# Side-chain substitutions in a minibinder for slr1419

The target is the uncharacterized SufE-like protein slr1419 from Synechocystis sp.

Target sequence: MNRLSIIFPNLVMANATLPPNLAKIVERFQRHTDPKKRYEQLLWYGKKLEPMMEEGKIAANKVQGCVSQVYITADLEDGKVMYQGDSDAQLVKGLVALLIQGLNGLTPTEIVELTPDFIEATGLQVSLTPSRANGFYNIFKMMQTKAIAFQLGQSYGEG

Starting binder sequence: NNMEIIMKQARRILRRLKTKREVREEAERPAKKLERTLKKNGMFSKKEIREIMREVRKAIRKAERAL

Co-folded model of the target and the binder:
């Protein structure tokens, strides 16, 4: 019997686990090592992003630290977070769409507990300029910030 | 049904009797868990975590004042 498999089974399993939709997206990007293919996949995500209503394009919903105009809204539906978003740049629309598809339907707790490791796992930082790679992190951070607010509302019973 | 009426009144009375200490204790567990999670996940600076926890504690004080 292998002593390593006895001692570390939980550690190996825990490090591999992402939420299902996010895991599928990461795997899809990992299938292509070519940065140009990953860039094209990102643009494909952006073409599917639904237009956001103008009412949601307010300062409170604007992502900080992005060169492009990026807006993120979030609603809590049956205990699960549902994001919407938009941008004035097609590549950034792809980043927004990617995160929305990966994170929609998760609980606030699940979103807050995510680390940024999945961002590196996509390999997109090789395909993006440094400012757009930083923008990717800032969009995710904004989504987590909104999830934190929902998590607090659930904990303290505020409506 | 008299039993249902009595139970509804009892629940209403108990909600009114929640103390400042009970609200603080109920609030501190999720607040501490959130702070530990934010420190671990690496998305927020030390300054940003302080700002978030300031807002959390502001919400706790608001809940305490409602008693």

All structures and effects on binding here are computed, not measured, and reflect how a prediction rates the interface.

## 1. Glu48Tyr and Lys62Tyr

Both substitutions are in the binder's third helix, where Glu48 forms a salt bridge with target Lys141 and Lys62 has no consistent partner. By the model's reckoning, this mutant is a weaker binder than the starting design, and it is dropped. It cannot be placed reliably on the target. Losing the charge opposite Lys141 is a plausible cause, though Lys62Tyr may contribute.

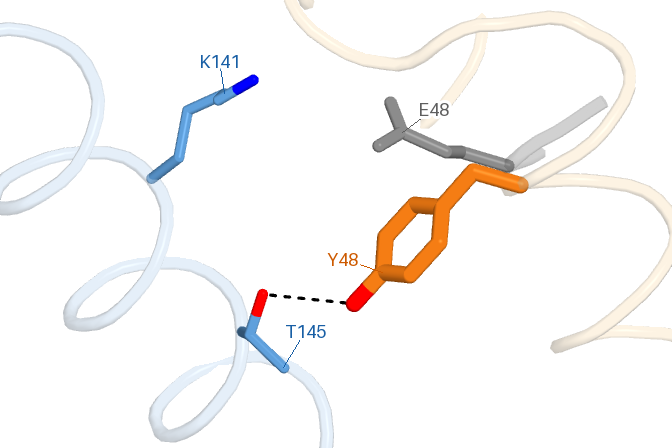
Glu48Tyr beside target Lys141 and Thr145, with the old side chain gray, the new one orange and target residues blue. Each close-up shows one of several predicted models, with close polar atoms joined by dashes; the description keeps to bonds found in a majority of the models.

## 2. Ala27Glu and Met43Leu

Binder Ala27, in the second helix, rests against target Tyr156 and shares a backbone hydrogen bond with it. Met43, in the binder's following loop, lies against target Pro116, Tyr137, Phe140 and Lys141. Carrying both substitutions, the binder is predicted to attach about as firmly as before, so the starting design stays.

Glu27 still touches Tyr156 but loses the hydrogen bond, while Leu43 keeps methionine's partners and adds a backbone hydrogen bond to Lys141. The binder also shifts, gaining contacts through its first helix and losing some through its second, changes that may cancel out.

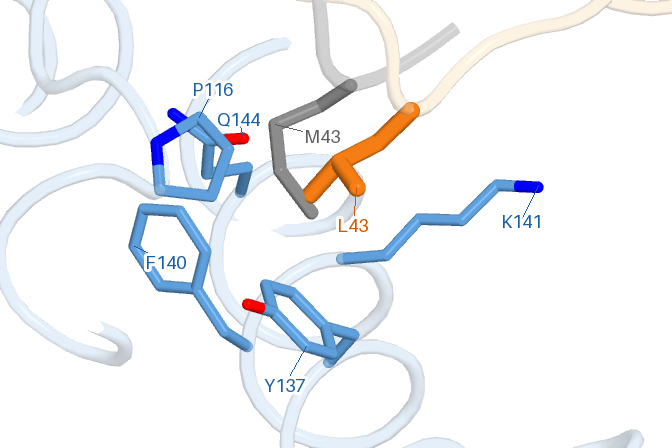
Met43Leu among target Pro116, Tyr137, Phe140 and Lys141.

## 3. Met43Phe and Phe44Tyr

In the binder's loop, an aromatic ring replaces Met43 at the patch around target Phe140. Binder Phe44, which contacts target Lys141, Gln144 and Ile148, gains a hydroxyl. The pair appears inconsequential for predicted binding and is not kept. The mutant's placement is uncertain, so contacts cannot explain the result.

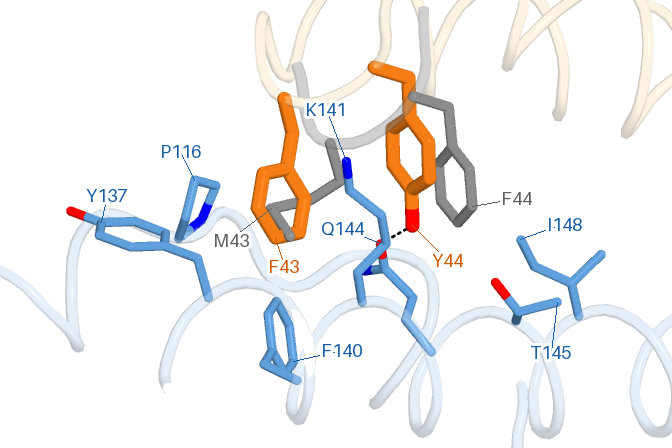
Met43Phe and Phe44Tyr near target Pro116, Phe140, Lys141, Gln144 and Ile148.

## 4. Ala27Glu

This time the only change is glutamate in place of the binder alanine touching target Tyr156. The mutant is computed to be about as good a binder as the starting design, which is retained. No dependable pose emerges, but a longer, charged side chain seems to bring neither clear gain nor clear cost here.

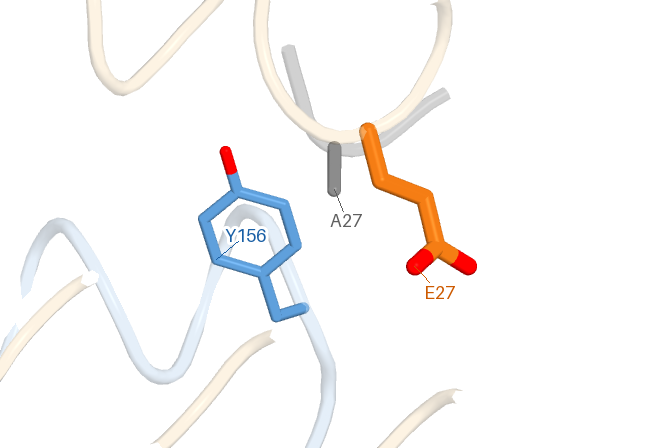
Ala27Glu next to target Tyr156.

## 5. Ala27Ile and Met43Tyr

Binder Ala27, against target Tyr156, becomes a branched hydrophobic residue, and binder Met43, against the target's Phe140 patch, becomes tyrosine. With these substitutions, the binder is expected to attach less firmly than the starting design, and neither is kept. Its position on the target is unresolved. Tyrosine may fit the largely nonpolar patch poorly, but either change could be responsible.

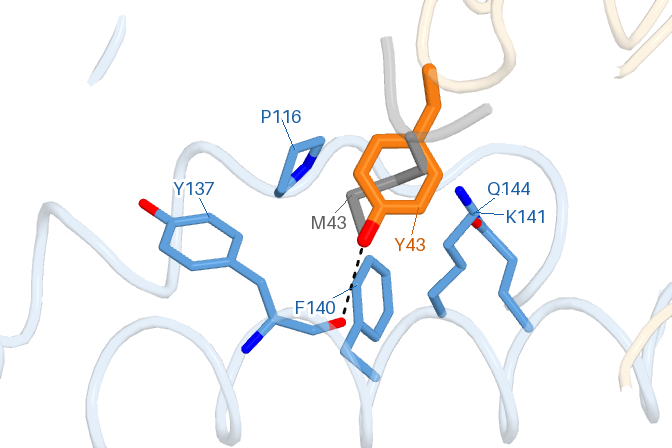
Met43Tyr with target Pro116, Tyr137, Phe140 and Lys141.

## 6. Ala27Asn and Met43Tyr

The same loop substitution is now paired with a small polar amide opposite target Tyr156. In the prediction, the combination appears detrimental to binding, so the starting design stands. Again there is no reliable pose. Met43Tyr is the common factor in mutants 5 and 6, and since phenylalanine is tolerated in mutant 3, the hydroxyl may be costly to bury. No mutant tests it alone.

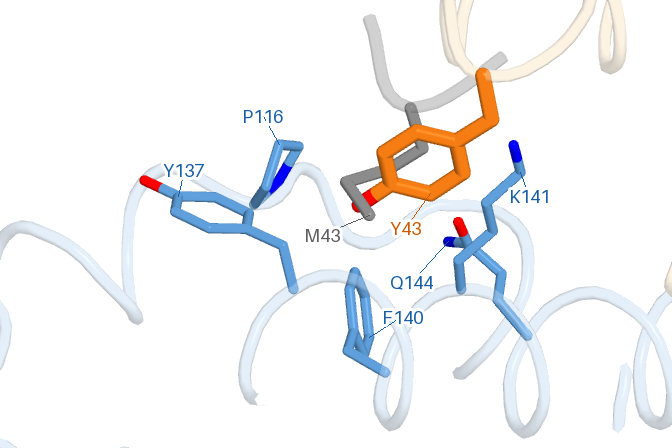
Met43Tyr in this mutant, near target Pro116, Tyr137, Phe140 and Lys141.

## 7. Thr37Tyr and Asn41Trp

Late in the binder's second helix, Thr37 touches target Val112 and Glu113, and Asn41 hydrogen-bonds to the backbone of Val112. By the model's reckoning, the mutant with large aromatics at both positions binds about as well as the starting design, and it is not adopted. The structure is too uncertain to show whether the rings replace the old contacts.

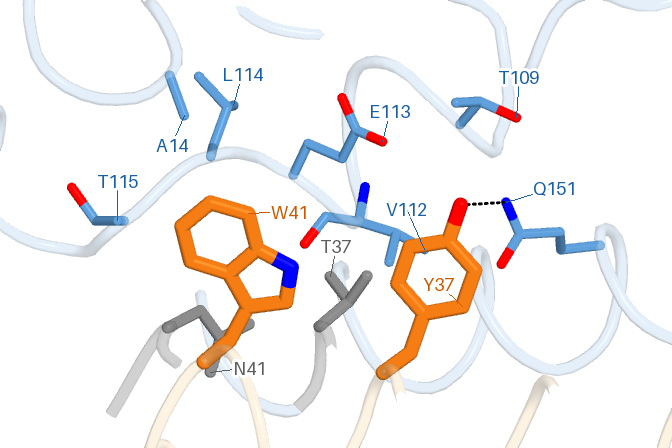
Asn41Trp and Thr37Tyr near target Val112, Glu113, Leu114 and Thr115.

## 8. Ile6Leu and Met43Leu

Ile6, in the binder's first helix, makes no lasting contact with the target, while binder Met43 covers the Phe140 patch. Carrying leucine at both positions, the binder is predicted to attach more firmly, and it becomes the best design so far.

Leu6 also lacks a steady partner. Leu43 covers the same patch and adds a backbone hydrogen bond to target Lys141. Binder Lys33 gains a salt bridge with target Glu113 and binder Ala59 meets target Tyr156, while binder Pro30, Leu34 and Leu38 give up some packing. Leucine, less flexible than methionine, may seat the loop better, although it brings no net gain alongside Ala27Glu in mutant 2.

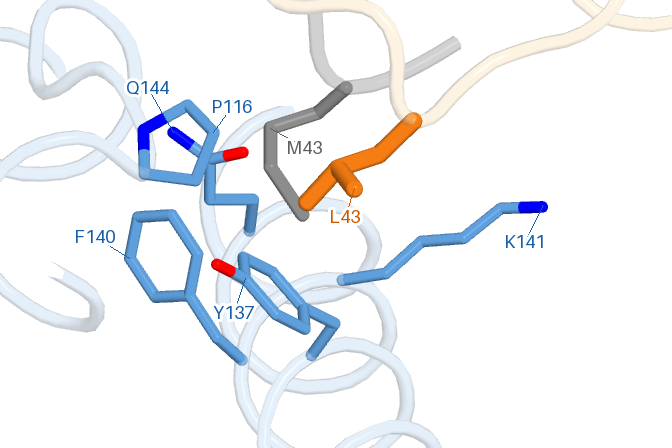
Met43Leu against target Pro116, Tyr137, Phe140 and Lys141.

## 9. Leu43Met

Binder Leu43, which covers the Phe140 patch and hydrogen-bonds to target Lys141, returns to methionine while Leu6 stays. The reversal appears detrimental to modelled binding, so Leu43 is retained. The mutant has no trustworthy pose, but the comparison isolates position 43: in this background leucine is preferred, perhaps for its shape.

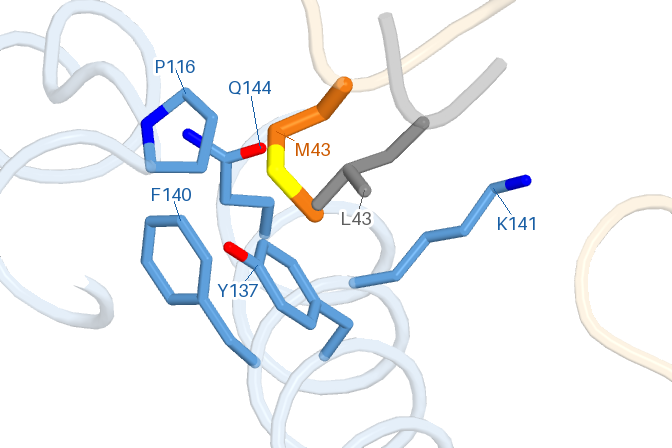
Leu43Met beside target Pro116, Tyr137, Phe140 and Lys141.

## 10. Ala27Trp and Glu48Tyr

Tryptophan replaces binder Ala27 at target Tyr156, and tyrosine replaces the binder glutamate paired with target Lys141. This mutant is computed to be a far weaker binder than the best design so far and is discarded. Its placement is doubtful. As in mutant 1, the salt bridge cannot form, and the bulky indole may also crowd Tyr156, but the effects cannot be separated.

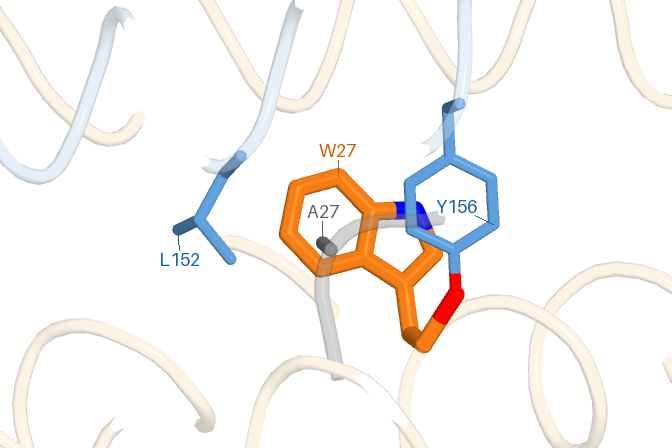
Ala27Trp near target Leu152 and Tyr156, with the previous binder superimposed on the new pose.

## 11. Ala27Leu

Binder Ala27, with its packing and backbone hydrogen bond to target Tyr156, changes to leucine. With this one substitution, the binder is expected to attach much more firmly. It becomes the best design so far, now carrying Leu6, Leu27 and Leu43.

Leu27 makes the same kinds of contact with the same partner, so the contacts alone do not explain so large a gain. A reasonable inference is that leucine covers more of the tyrosine ring than alanine can, without the charge that glutamate brings.

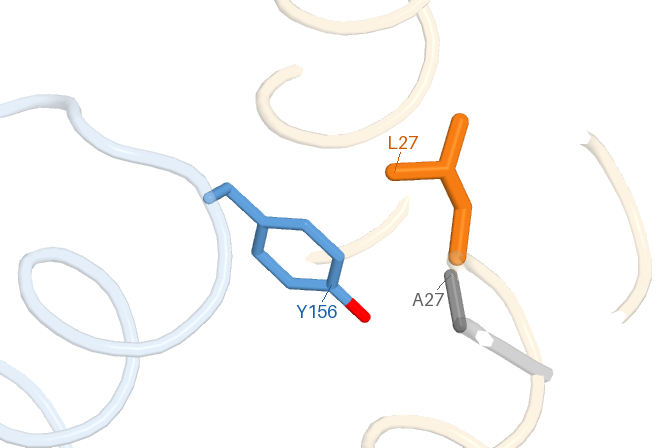
Ala27Leu against target Tyr156.

## 12. Leu34Ala and Val56Ile

Leu34, in the binder's second helix, contacts target Ile148, and Val56, in its third, contacts target Leu152. Shrinking the first and enlarging the second appears highly detrimental to predicted binding, and neither change is kept. No clear binding arrangement emerges. Alanine probably gives up hydrophobic contact with Ile148, and isoleucine may crowd Leu152, but either could dominate.

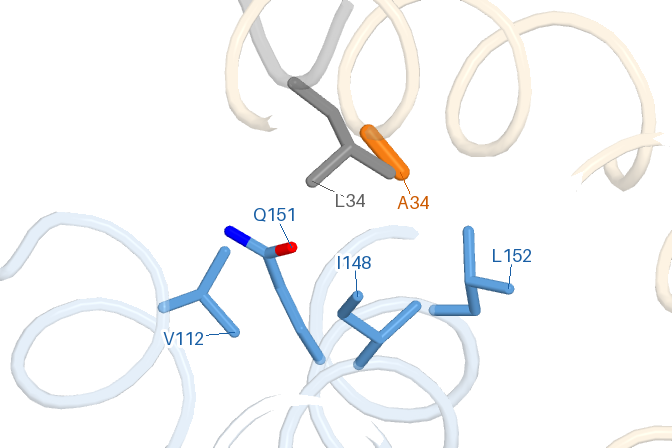
Leu34Ala with target Val112, Ile148, Gln151 and Leu152.

## 13. Val56Met and Ile60Trp

Two residues of the binder's third helix grow: Val56, against target Leu152, and Ile60, against target Tyr156. By the model's reckoning, this mutant binds far more weakly than the best design so far, and it is set aside.

Both new side chains keep those partners, and binder Met7 reaches target Gly157, Glu158 and Gly159. However, binder Ala31 loses its backbone hydrogen bond to Tyr156, Lys33 its salt bridge with target Glu113, and Thr37 its contact with target Val112. The added bulk may lever the second helix away from the target.

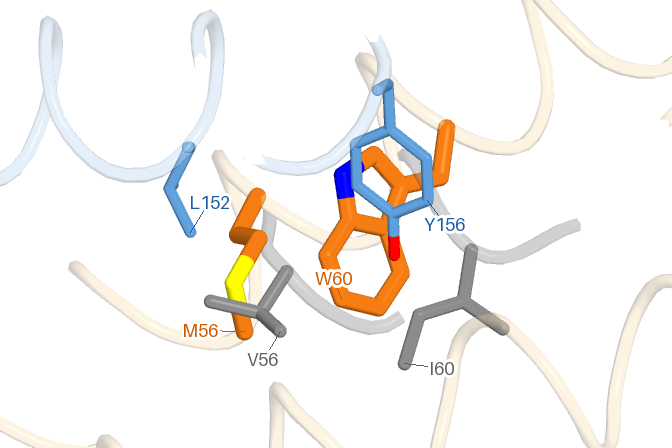
Val56Met and Ile60Trp facing target Leu152 and Tyr156.

## 14. Thr37Tyr and Val56Ala

Binder Thr37, which in the current design touches target Val112, becomes aromatic, while binder Val56 shrinks opposite target Leu152. Carrying both, the binder is predicted to attach more firmly, and it becomes the best design so far.

Tyr37 lies against target Glu113, and Ala56 still reaches Leu152. Binder Pro30 gains contact with target Tyr156, as does binder Phe44 with target Ile148. A smaller residue at 56 may let the helices settle closer, and the tyrosine may add useful surface, but this mutant isolates neither.

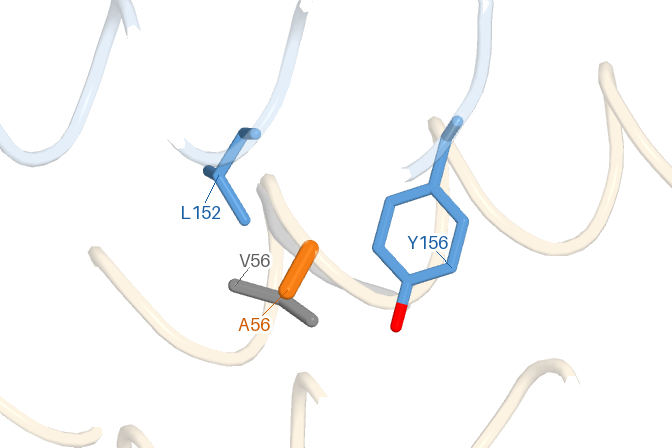
Val56Ala near target Leu152 and Tyr156.

## 15. Tyr37Thr and Leu43Met

Two binder residues revert: Tyr37, against target Glu113, and Leu43, on the Phe140 patch. Together the reversals appear slightly detrimental to computed binding and are not kept.

Thr37 touches target Val112 and Glu113. Met43 makes all of leucine's contacts, including the backbone hydrogen bond, so that bond is not unique to leucine. Binder Asn41 loses its hydrogen bonds to target Leu114 and Gln144, and binder Pro30 leaves Tyr156. New packing by binder Leu38, Asn41 and Phe44 may partly compensate.

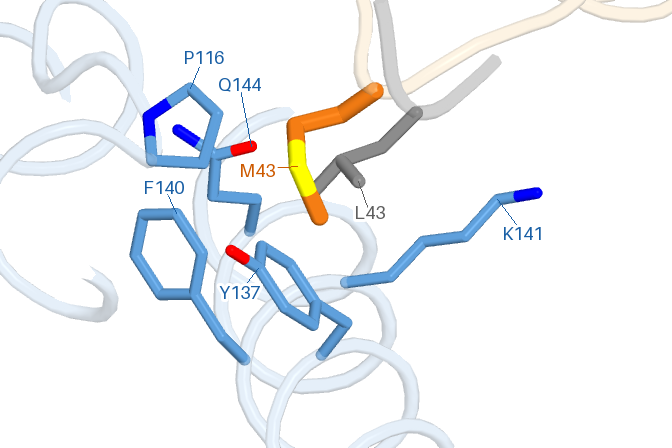
Leu43Met among target Pro116, Tyr137, Phe140, Lys141 and Gln144.

## 16. Phe44Gln

Phe44, in the binder's loop, lies against target Lys141 and Ile148 and is exchanged for a polar amide. The mutant is modelled as a far weaker binder than the best design so far, so Phe44 stays. Although the new pose is unreliable, the loss belongs to this one substitution. Glutamine probably cannot replace the ring's broad nonpolar contact with the isoleucine and the lysine's carbon chain.

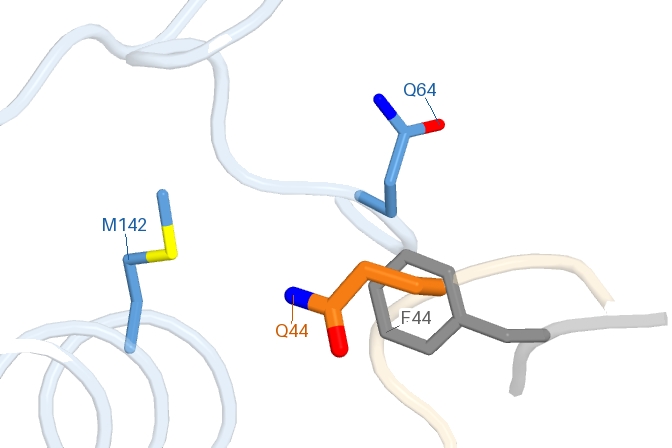
Phe44Gln with target Gln64 and Met142, the previous binder overlaid on the new pose.

## 17. Glu48Gln and Ile60Trp

Binder Glu48, the partner of target Lys141, loses its charge but keeps its size, and binder Ile60 becomes tryptophan opposite target Tyr156. So altered, the binder is expected to attach much less firmly, and the mutant is dropped. It cannot be positioned with confidence. Both substitutions are suspect, because the charge is also lost in mutants 1 and 10, and Trp60 also appears in mutant 13.

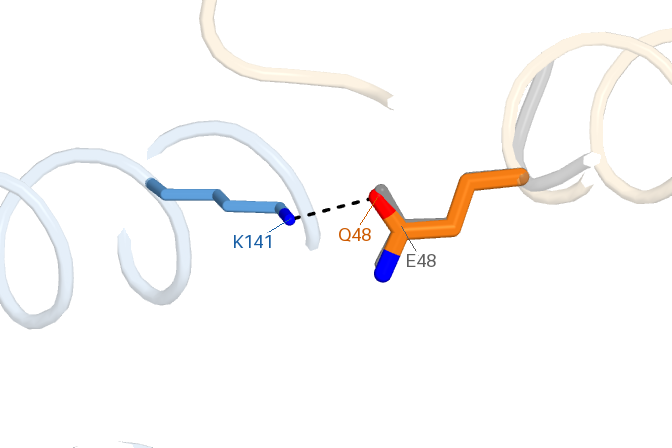
Glu48Gln opposite target Lys141.

## 18. Leu27Ile and Tyr37Ile

Isoleucine replaces both binder Leu27, at target Tyr156, and binder Tyr37, at target Glu113. The pair appears inconsequential for predicted binding, and the best design so far is unchanged.

Ile27 keeps the packing and backbone hydrogen bond to Tyr156, and Ile37 touches target Val112 and Glu113. Binder Ala31 now also rests against Tyr156, and binder Lys62 hydrogen-bonds to the backbone of target Glu158. Both positions seem to accept a branched aliphatic residue, which adds to the suspicion of Met43Tyr in mutant 5.

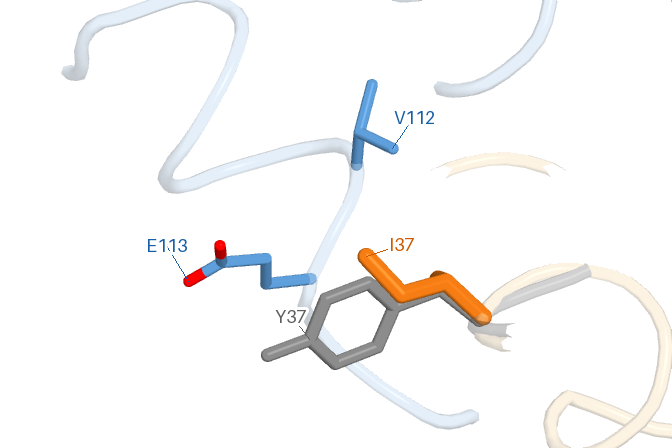
Tyr37Ile beside target Val112 and Glu113.

## The best design and what the predictions favor

The best design overall is mutant 14, which carries Ile6Leu, Ala27Leu, Thr37Tyr, Met43Leu and Val56Ala. It is predicted to bind far better than the starting design, with moderate confidence in the modelled interface.

Final binder sequence: NNMEILMKQARRILRRLKTKREVREELERPAKKLERYLKKNGLFSKKEIREIMREARKAIRKAERAL

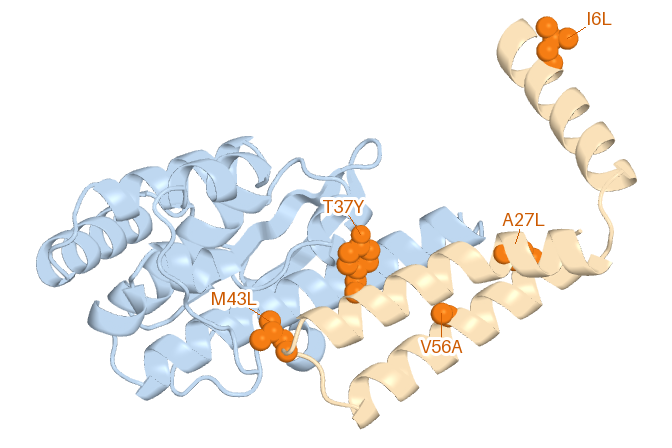
The whole final complex, with the target pale blue, the binder pale orange and side chains that differ from the start as orange spheres.

The predictions favor a binder that lays nonpolar side chains along the target helix bearing Ile148, Leu152 and Tyr156. Leucine at binder position 27, against Tyr156, gives the clearest single gain, and isoleucine seems an acceptable alternative. Binder Pro30, Ala59, Ile60 and Ala63 surround the same tyrosine, Leu34 and Ile52 cover Ile148, and alanine at 56 is enough to reach Leu152.

In the binder's loop, they favor leucine at 43, against target Pro116, Tyr137, Phe140 and Lys141, and an aromatic ring at 44. Polar contacts complete the interface: binder Glu48 pairs with target Lys141, binder Lys33 pairs with target Glu113, and binder Asn41 hydrogen-bonds to target Gln144 and the Leu114 backbone. Binder position 37 looks permissive, and no separate benefit is established for Leu6.

The clearest thing to avoid is trading the ring at 44 for a polar amide. On the evidence of paired substitutions only, the predictions also disfavor removing the negative charge at 48, tyrosine at 43, alanine at 34, tryptophan at 27 or 60, and residues larger than valine at 56.